# Mutating a minibinder against a Streptomyces transposase family protein

The binder covered a largely hydrophobic surface on its target, a transposase family protein from Streptomyces. Helices near the target's N-terminus, several strands and their adjoining loops formed this site, with charged residues scattered among the nonpolar ones.

Target sequence, possibly a single domain: MGDLFALKDVLFPNDVRMVLDRLTEVDGVVVAEAHSAVPELTCPDCATVSRRVHSRYGRPLAEYPVGGRRVVVKLEVRRFFCNAPDCGRRTFVEQV

Starting binder, with 63 residues and two helices: HVSKEESKKRFEENKKKAEKLYEEIMKKAGGSEKSLIRAYFAALIIIAEYYYLFIGYYLGENQ

In silico complex, binder last:
């Protein structure tokens, strides 16, 4: 079972900050809850870096059926302020 | 900035490595463990794909 952590390390090199918080099963569906610990994000419009968090919310990413089991991933997503004064974007999040 | 194309390429490369390791782990796993390991791997793939395609071209973290 220690080999499971090696899977994470291969998919997420040491500089990637994605954390799996919880793995539970509800009615035959596995629910994985995760979040990003990345300290800052880049505005998609102007590329200015922001560390200023506006808000947080959870959203489902996808279902991925594996071996007859349904897996649902829920990701906590942070919304950031864009700091650039001449950018038309006021806030941004990881994509949907 | 790392392009979305380059980020996707990095994801696909890491996914291939992880799939090889996953197959080795599944060979060693007991029957009762396989469902959990499969679910864990599926969750990791979904999260990684999301990161690399939608977050991970953030400068400095994808180089």
């Amino acid at each position: 079972m220690g080999d499971l952590f090696a899977l994470k390390d291969v998919l997420f090199p040491n500089d990637v900050r994605m954390v799996l918080d919880r793995l539970t099963e509800v009615d035959g569906v596995v629910v994985a809850e995760a979040h990003s610990a990345v300290p800052e994000l880049t505005c998609p419009d102007c590329a200015t870096v922001s560390r200023r968090v506006h808000s947080r919310y959870g959203r489902p990413l996808a279902e991925y059926p594996v071996g007859g089991r349904r897996v649902v991933v829920k990701l906590e997503v942070r919304r950031f302020f864009c700091n650039a004064p001449d950018c038309g974007r006021r806030t941004f999040v990881e994509q949907v | 900035h790392v392009s979305k194309e380059e980020s996707k390429k990095r994801f696909e490369e890491n996914k291939k490595k992880a799939e090889k390791l996953y197959e080795e782990i599944m060979k060693k796993a007991g029957g009762s463990e396989k469902s959990l390991i499969r679910a864990y791997f599926a969750a990791l793939i979904i999260i990684a794909e999301y990161y690399y395609l939608f977050i991970g071209y953030y400068l400095g973290e994808n180089q």

Every structure and binding outcome described here was computed rather than measured. Each design was made from the best one so far, called the reference, and compared with it.

## Y22H+R38P+F41L

Y22H+R38P+F41L produced weaker predicted binding, so the starting binder remained the reference. Binder R38 had rested against target V66 and F41 against target L7, which Y22 only grazed. The variant could not be placed reliably on the target. Proline may have disrupted helix 2, although its effect was not tested alone.

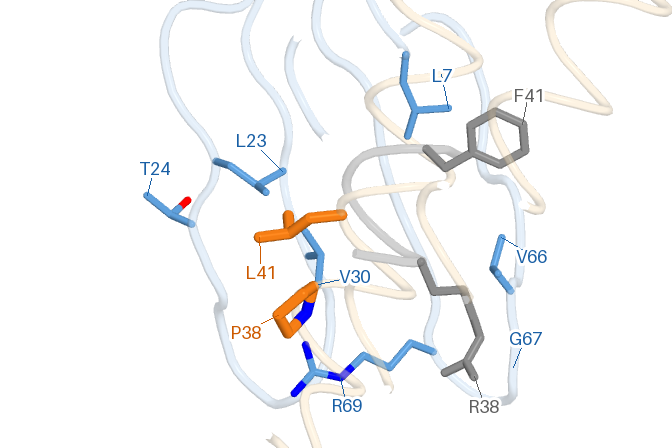
F41L and R38P laid onto the earlier pose near target L7 and V66, with old side chains gray, new ones orange and target residues blue. Only one of the repeated predictions is pictured each time, with dashes for its possible hydrogen bonds; the discussion ignores those that don't recur across predictions.

## A18D+Y40Q+L44P

The A18D+Y40Q+L44P variant's predicted affinity decreased, and it was dropped. Binder A18 had contacted target V10 and L11, Y40 target L4 and L20, and L44 target L7, K8 and L11. No dependable binding geometry emerged. Polar groups and a helix-breaking proline probably suited this greasy patch poorly.

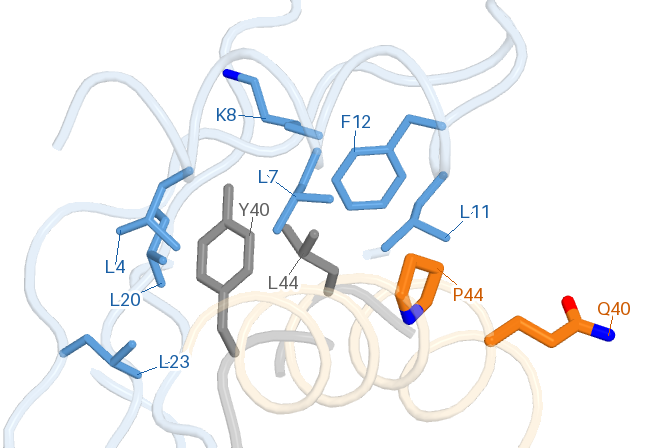
L44P and Y40Q with target L4, L7, K8, L11 and L20.

## S32E+Y40M

In silico, the affinity of S32E+Y40M improved greatly, and this design became the reference. Binder S32 had lacked a steady partner, whereas E32 formed a salt bridge with target R69. Binder M40 kept the tyrosine's contact with target L4 and exchanged target L20 for L23, T24 and V30. Flexible methionine may have fitted better between helix and strands, but either mutation could have supplied the gain.

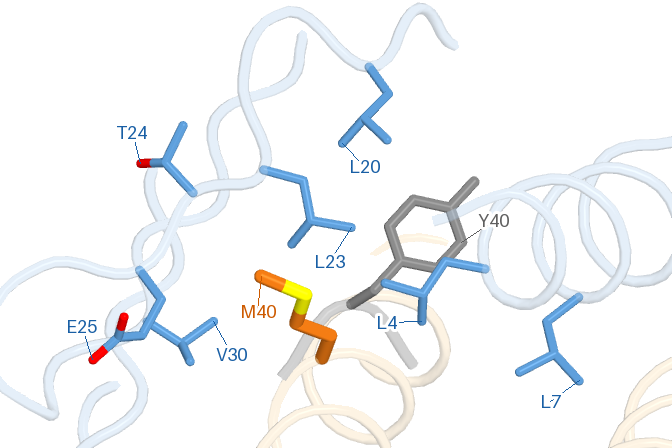
Y40M among target L4, L20, L23, T24 and V30.

## R38K+Y50R+F54Y

R38K+Y50R+F54Y improved predicted affinity, and all three mutations were carried forward. Binder K38 still met target V66, and Y54 target V96. Binder R50 retained target L61 but gave up the tyrosine's contacts with target L75, Q95 and V96. Elsewhere, binder S35 and Y52 gained hydrogen bonds to the target backbone at G67 and L11, respectively, so the benefit may have been indirect.

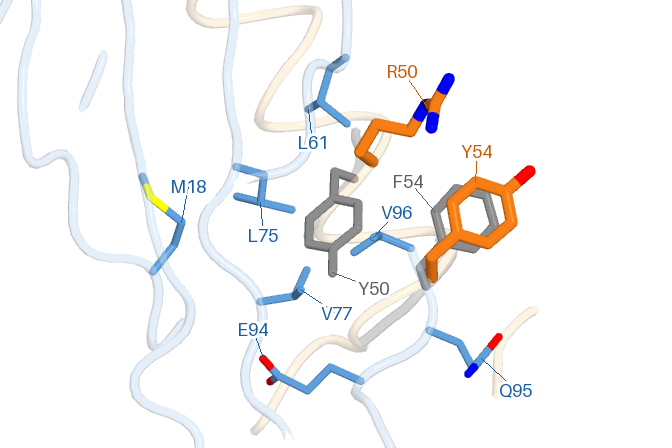
Y50R and F54Y near target L61, L75, Q95 and V96.

## E33D+A39V+L44G

What E33D+A39V+L44G produced was far weaker modelled binding, and the reference stood. Binder E33 had lain near target D3, A39 against target R69, and L44 against target K8, L20 and L23. The variant's placement was too uncertain to describe contacts. Glycine was a plausible cause, since it removes a packing side chain and destabilizes helices.

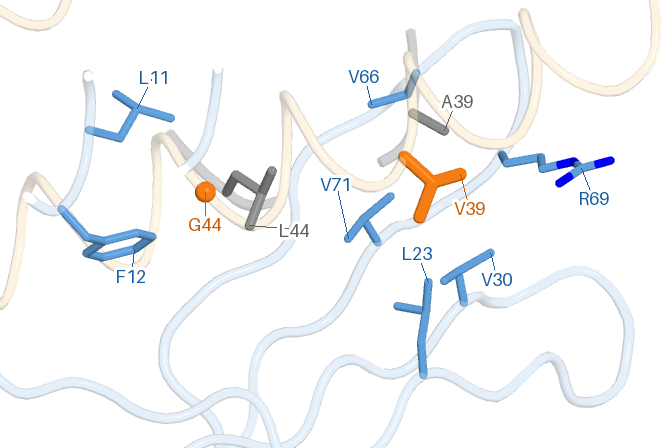
A39V and L44G with target L11, L23, V30 and R69.

## I47S+Y51W

The computed affinity of I47S+Y51W decreased, and neither mutation was kept. Binder I47 had nestled among target F12, M18, A34 and V73, a cluster that serine only brushed. Binder W51 added target F12 and V38 to its neighbors, and its hydrogen bond moved along the target backbone from R17 to V16. The larger ring apparently did not offset the lost hydrophobic packing.

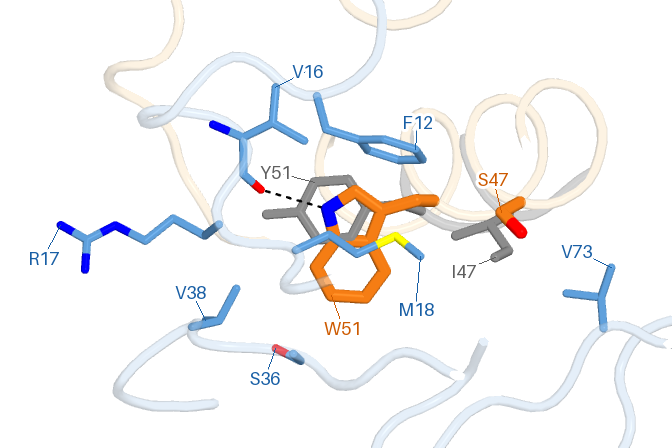
Y51W and I47S near target F12, V16, M18 and V73.

## K17W+Y22L

In silico, the affinity of K17W+Y22L declined relative to the reference, which was retained. Binder W17 leaned on target V10, which lysine had hardly reached, and L22 preserved the contact with target L7. However, binder K38 lost target V66 and Y51 lost target S36, suggesting that changes in helix 1 could shift helix 2.

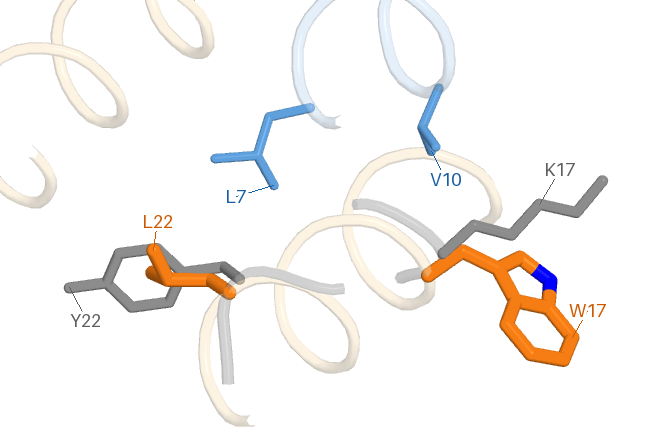
Y22L and K17W beside target L7 and V10.

## L44Y+Y58R

L44Y+Y58R left predicted affinity about as it was and was not adopted. Binder Y44 kept leucine's partners, added target L4, L7, L11 and F12, and hydrogen-bonded to the L4 backbone. Binder position 58 moved from target V38 to Q95, bonding to its backbone. Losses elsewhere, including binder Y54's contact with target V96, may have cancelled these gains.

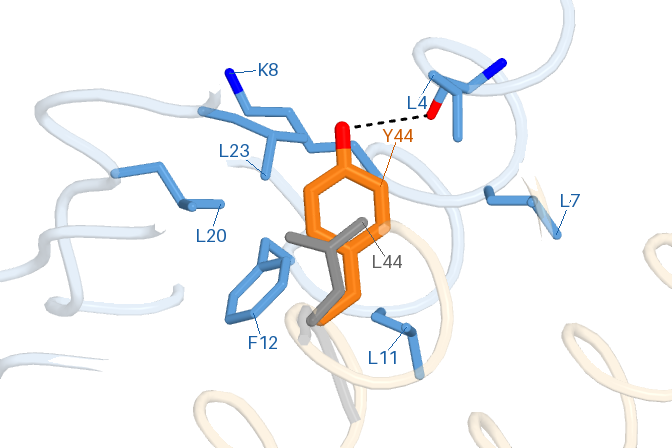
L44Y among target L4, L7, K8, L11, F12, L20 and L23.

## N14L+R50H

N14L+R50H produced essentially unaltered binding in the prediction, so the reference stayed. Binder L14 settled against target P13, which asparagine had only skimmed. Binder H50 kept target L61 and added V96, while binder Y51 lost its packing against target R17 and S36. The exchange appeared roughly even.

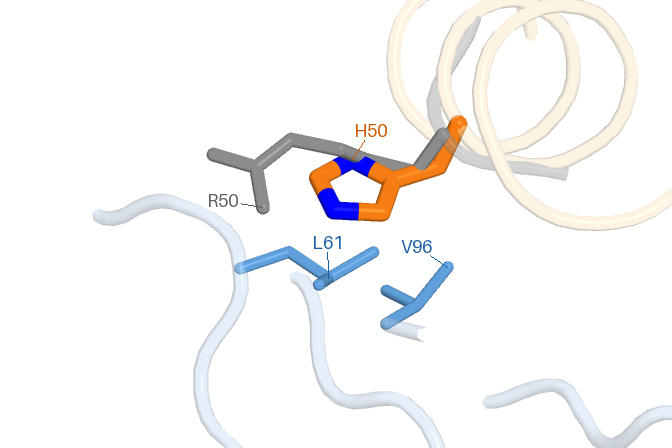
R50H beside target L61 and V96.

## R50H+G60N

The R50H+G60N variant's predicted affinity was maintained, without displacing the reference. Binder H50 reached target L75 and V96 as well as L61, while binder loop position 60 had no lasting contact before or after. Together, the two histidine designs suggested that extra packing at position 50 offered little.

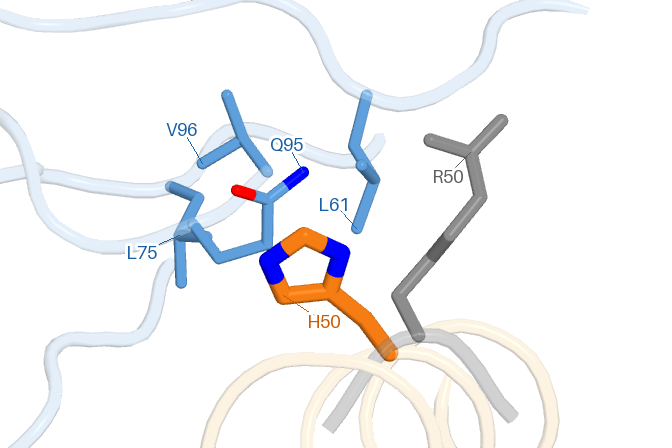
R50H with target L61, L75, Q95 and V96.

## A42E

In silico, A42E was on par with the reference and was not carried forward. Binder E42 retained alanine's contact with target V66 and hydrogen-bonded to target Y64. Binder Y51 gained hydrogen bonds to target V16 and S36, but binder I46 lost target L61. The cost of stripping water from a carboxylate may also have offset the new bonds.

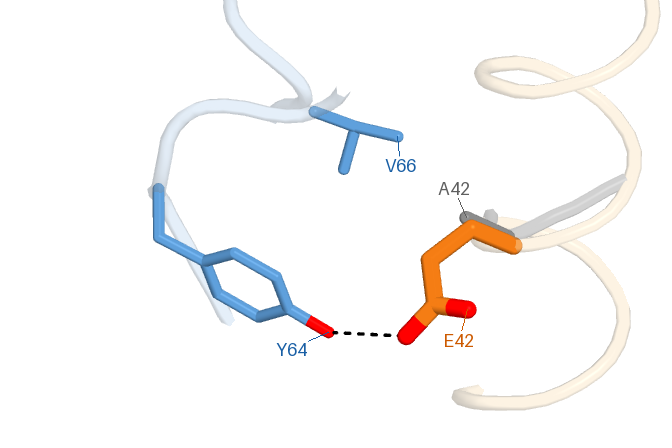
A42E beside target Y64 and V66.

## K38L+I47V+R50M

K38L+I47V+R50M sharply weakened predicted affinity and was discarded. Binder L38 and M50 still met target V66 and L61, respectively. Binder V47, one carbon smaller than isoleucine, held target F12 but lost M18, A34 and V73. As with serine, underfilling this cluster was a likely contributor, though neither substitution was tested alone.

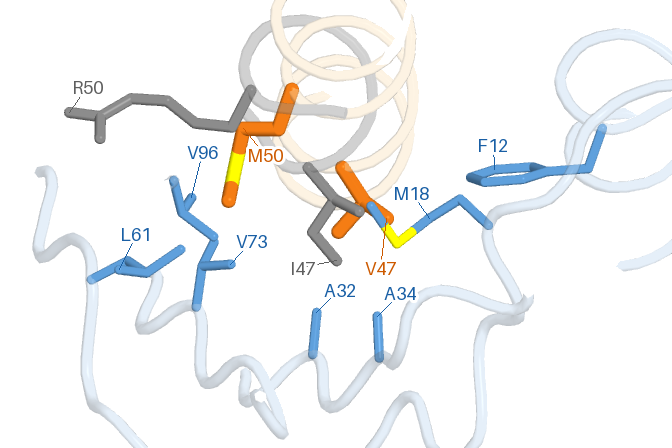
I47V and R50M with target F12, M18, A34, L61 and V73.

## A39I

A39I produced weaker predicted binding and was set aside. Binder A39 had touched target R69, and isoleucine added target V30 and V66. Yet binder S35 lost its hydrogen bonds to target G67 and R69, and binder L36 parted from R69. The branched side chain seemed to crowd its neighbors away from their partners.

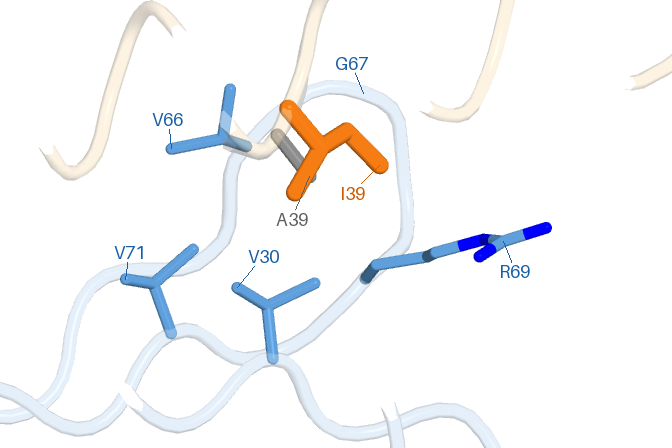
A39I near target V30, V66, G67 and R69.

## E61L

The E61L variant's predicted affinity increased, making it the reference. Neither glutamate nor leucine at this binder loop position touched the target consistently, so direct contacts did not explain the result. Binder Y51 gained hydrogen bonds to target S36 and the backbone of target V16 and M18. These may have helped, although A42E had gained some of them without benefit.

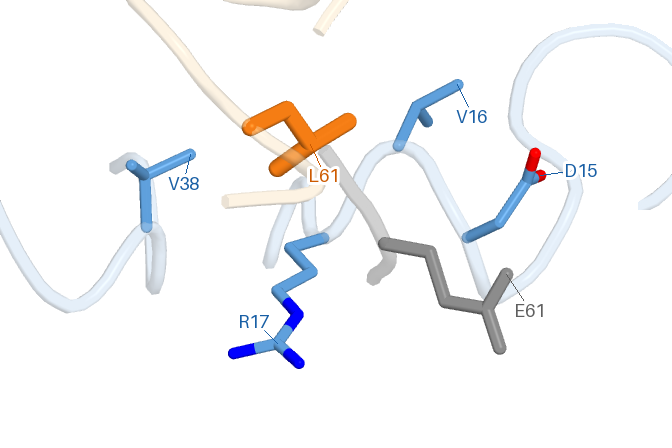
E61L, with the old binder laid onto the new pose, and target D15, V16, R17 and V38.

## A18L+A43R

In silico, the affinity of A18L+A43R fell far below that of the reference, and both mutations were dropped. Binder A18 had sat against target V10 and L11, while A43 lightly touched target L23, A32, V71 and V73. The variant yielded no trustworthy complex. Either larger side chain may have lacked room, and arginine would also have brought charge into nonpolar surroundings.

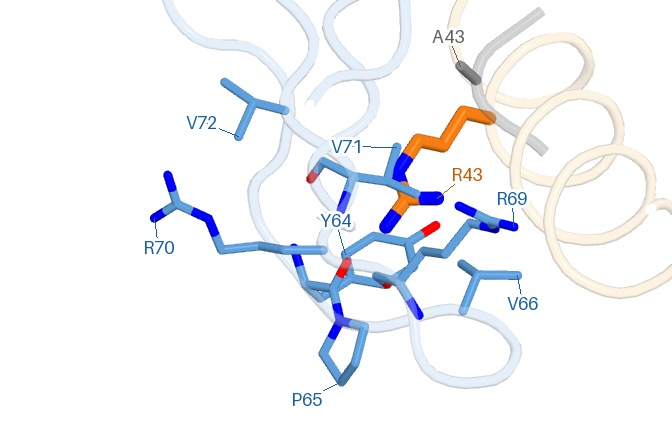
A43R laid onto the earlier pose near target Y64, V66, R69 and V71.

## M40L+L61N

M40L+L61N weakened computed affinity, so the reference was unchanged. Binder L40 kept target L4, L23 and V30 but lacked methionine's reach to T24 and E25. Binder position 61 still had no steady partner, while Y51 lost its bonds to the backbone of target V16 and M18. Either mutation could have been responsible.

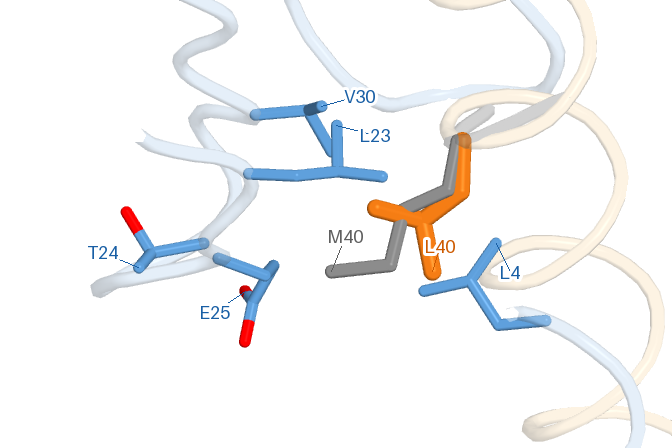
M40L among target L4, L23, T24, E25 and V30.

## Y22M+E32K+I45E

Y22M+E32K+I45E produced much weaker modelled binding and was not kept. Binder M22 still met target L7. Binder E32 had by now only grazed target R69; K32 bonded to it through its own backbone but brought a like charge. Binder I45 had packed against target L11, which E45 scarcely touched. Either unsuitable charge could have contributed.

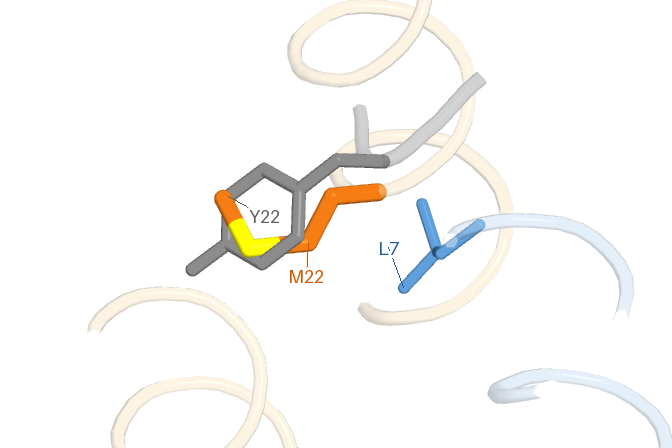
Y22M beside target L7.

## N14I+Y22M+L36W

The N14I+Y22M+L36W variant's predicted affinity decreased steeply, and the reference held. Binder I14 firmed up faint contacts with target V10 and L11, and M22 kept target L7. Binder W36 added target T24 and V30 to leucine's partners, target E25 and R69. Meanwhile, binder A18 lost target V10 and K38 lost target V66. Added bulk may have shifted the helices, but the contacts did not clearly explain so large a decline.

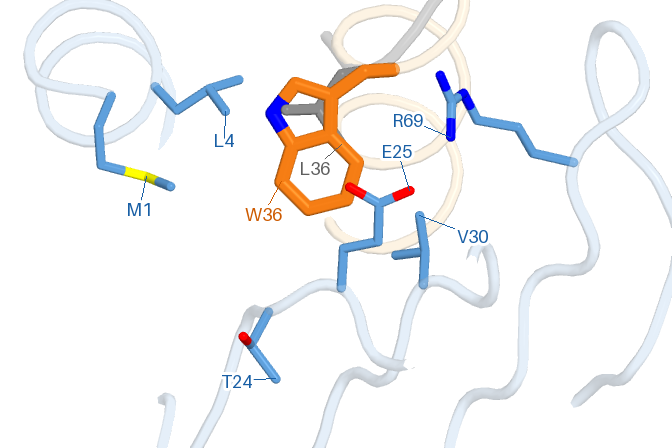
L36W near target T24, E25, V30 and R69.

## What the predictions favored

The best design carried S32E+R38K+Y40M+Y50R+F54Y+E61L. It ranked far above the start in predicted binding, with a confidently modelled interface.

Its sequence: HVSKEESKKRFEENKKKAEKLYEEIMKKAGGEEKSLIKAMFAALIIIAERYYLYIGYYLGLNQ

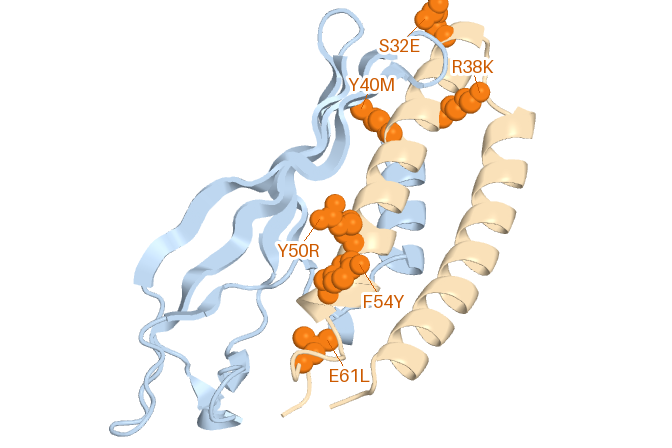
The whole final complex, with the target pale blue, the binder pale orange and side chains that differ from the start as orange spheres.

The predictions favored a hydrophobic face on binder helix 2: flexible methionine at 40 between target L4 and the strands, a large side chain at 44, isoleucine at 45 against target L11, and isoleucine at 47 spanning target F12, A34 and V73. On helix 1, binder L21, Y22 and I25 covered target L7, and every design that replaced Y22 fared worse. Binder S35, Y51 and Y52 flanked this core with hydrogen bonds. Leucine outperformed glutamate at binder position 61, while position 50 accepted arginine or histidine and position 42 alanine or glutamate.

Most of these preferences were inferred from combined mutations. With that caution, the predictions argued against proline or glycine within helix 2, smaller residues at binder position 47, charge in the hydrophobic core, and anything larger than alanine at binder positions 18, 39 and 43.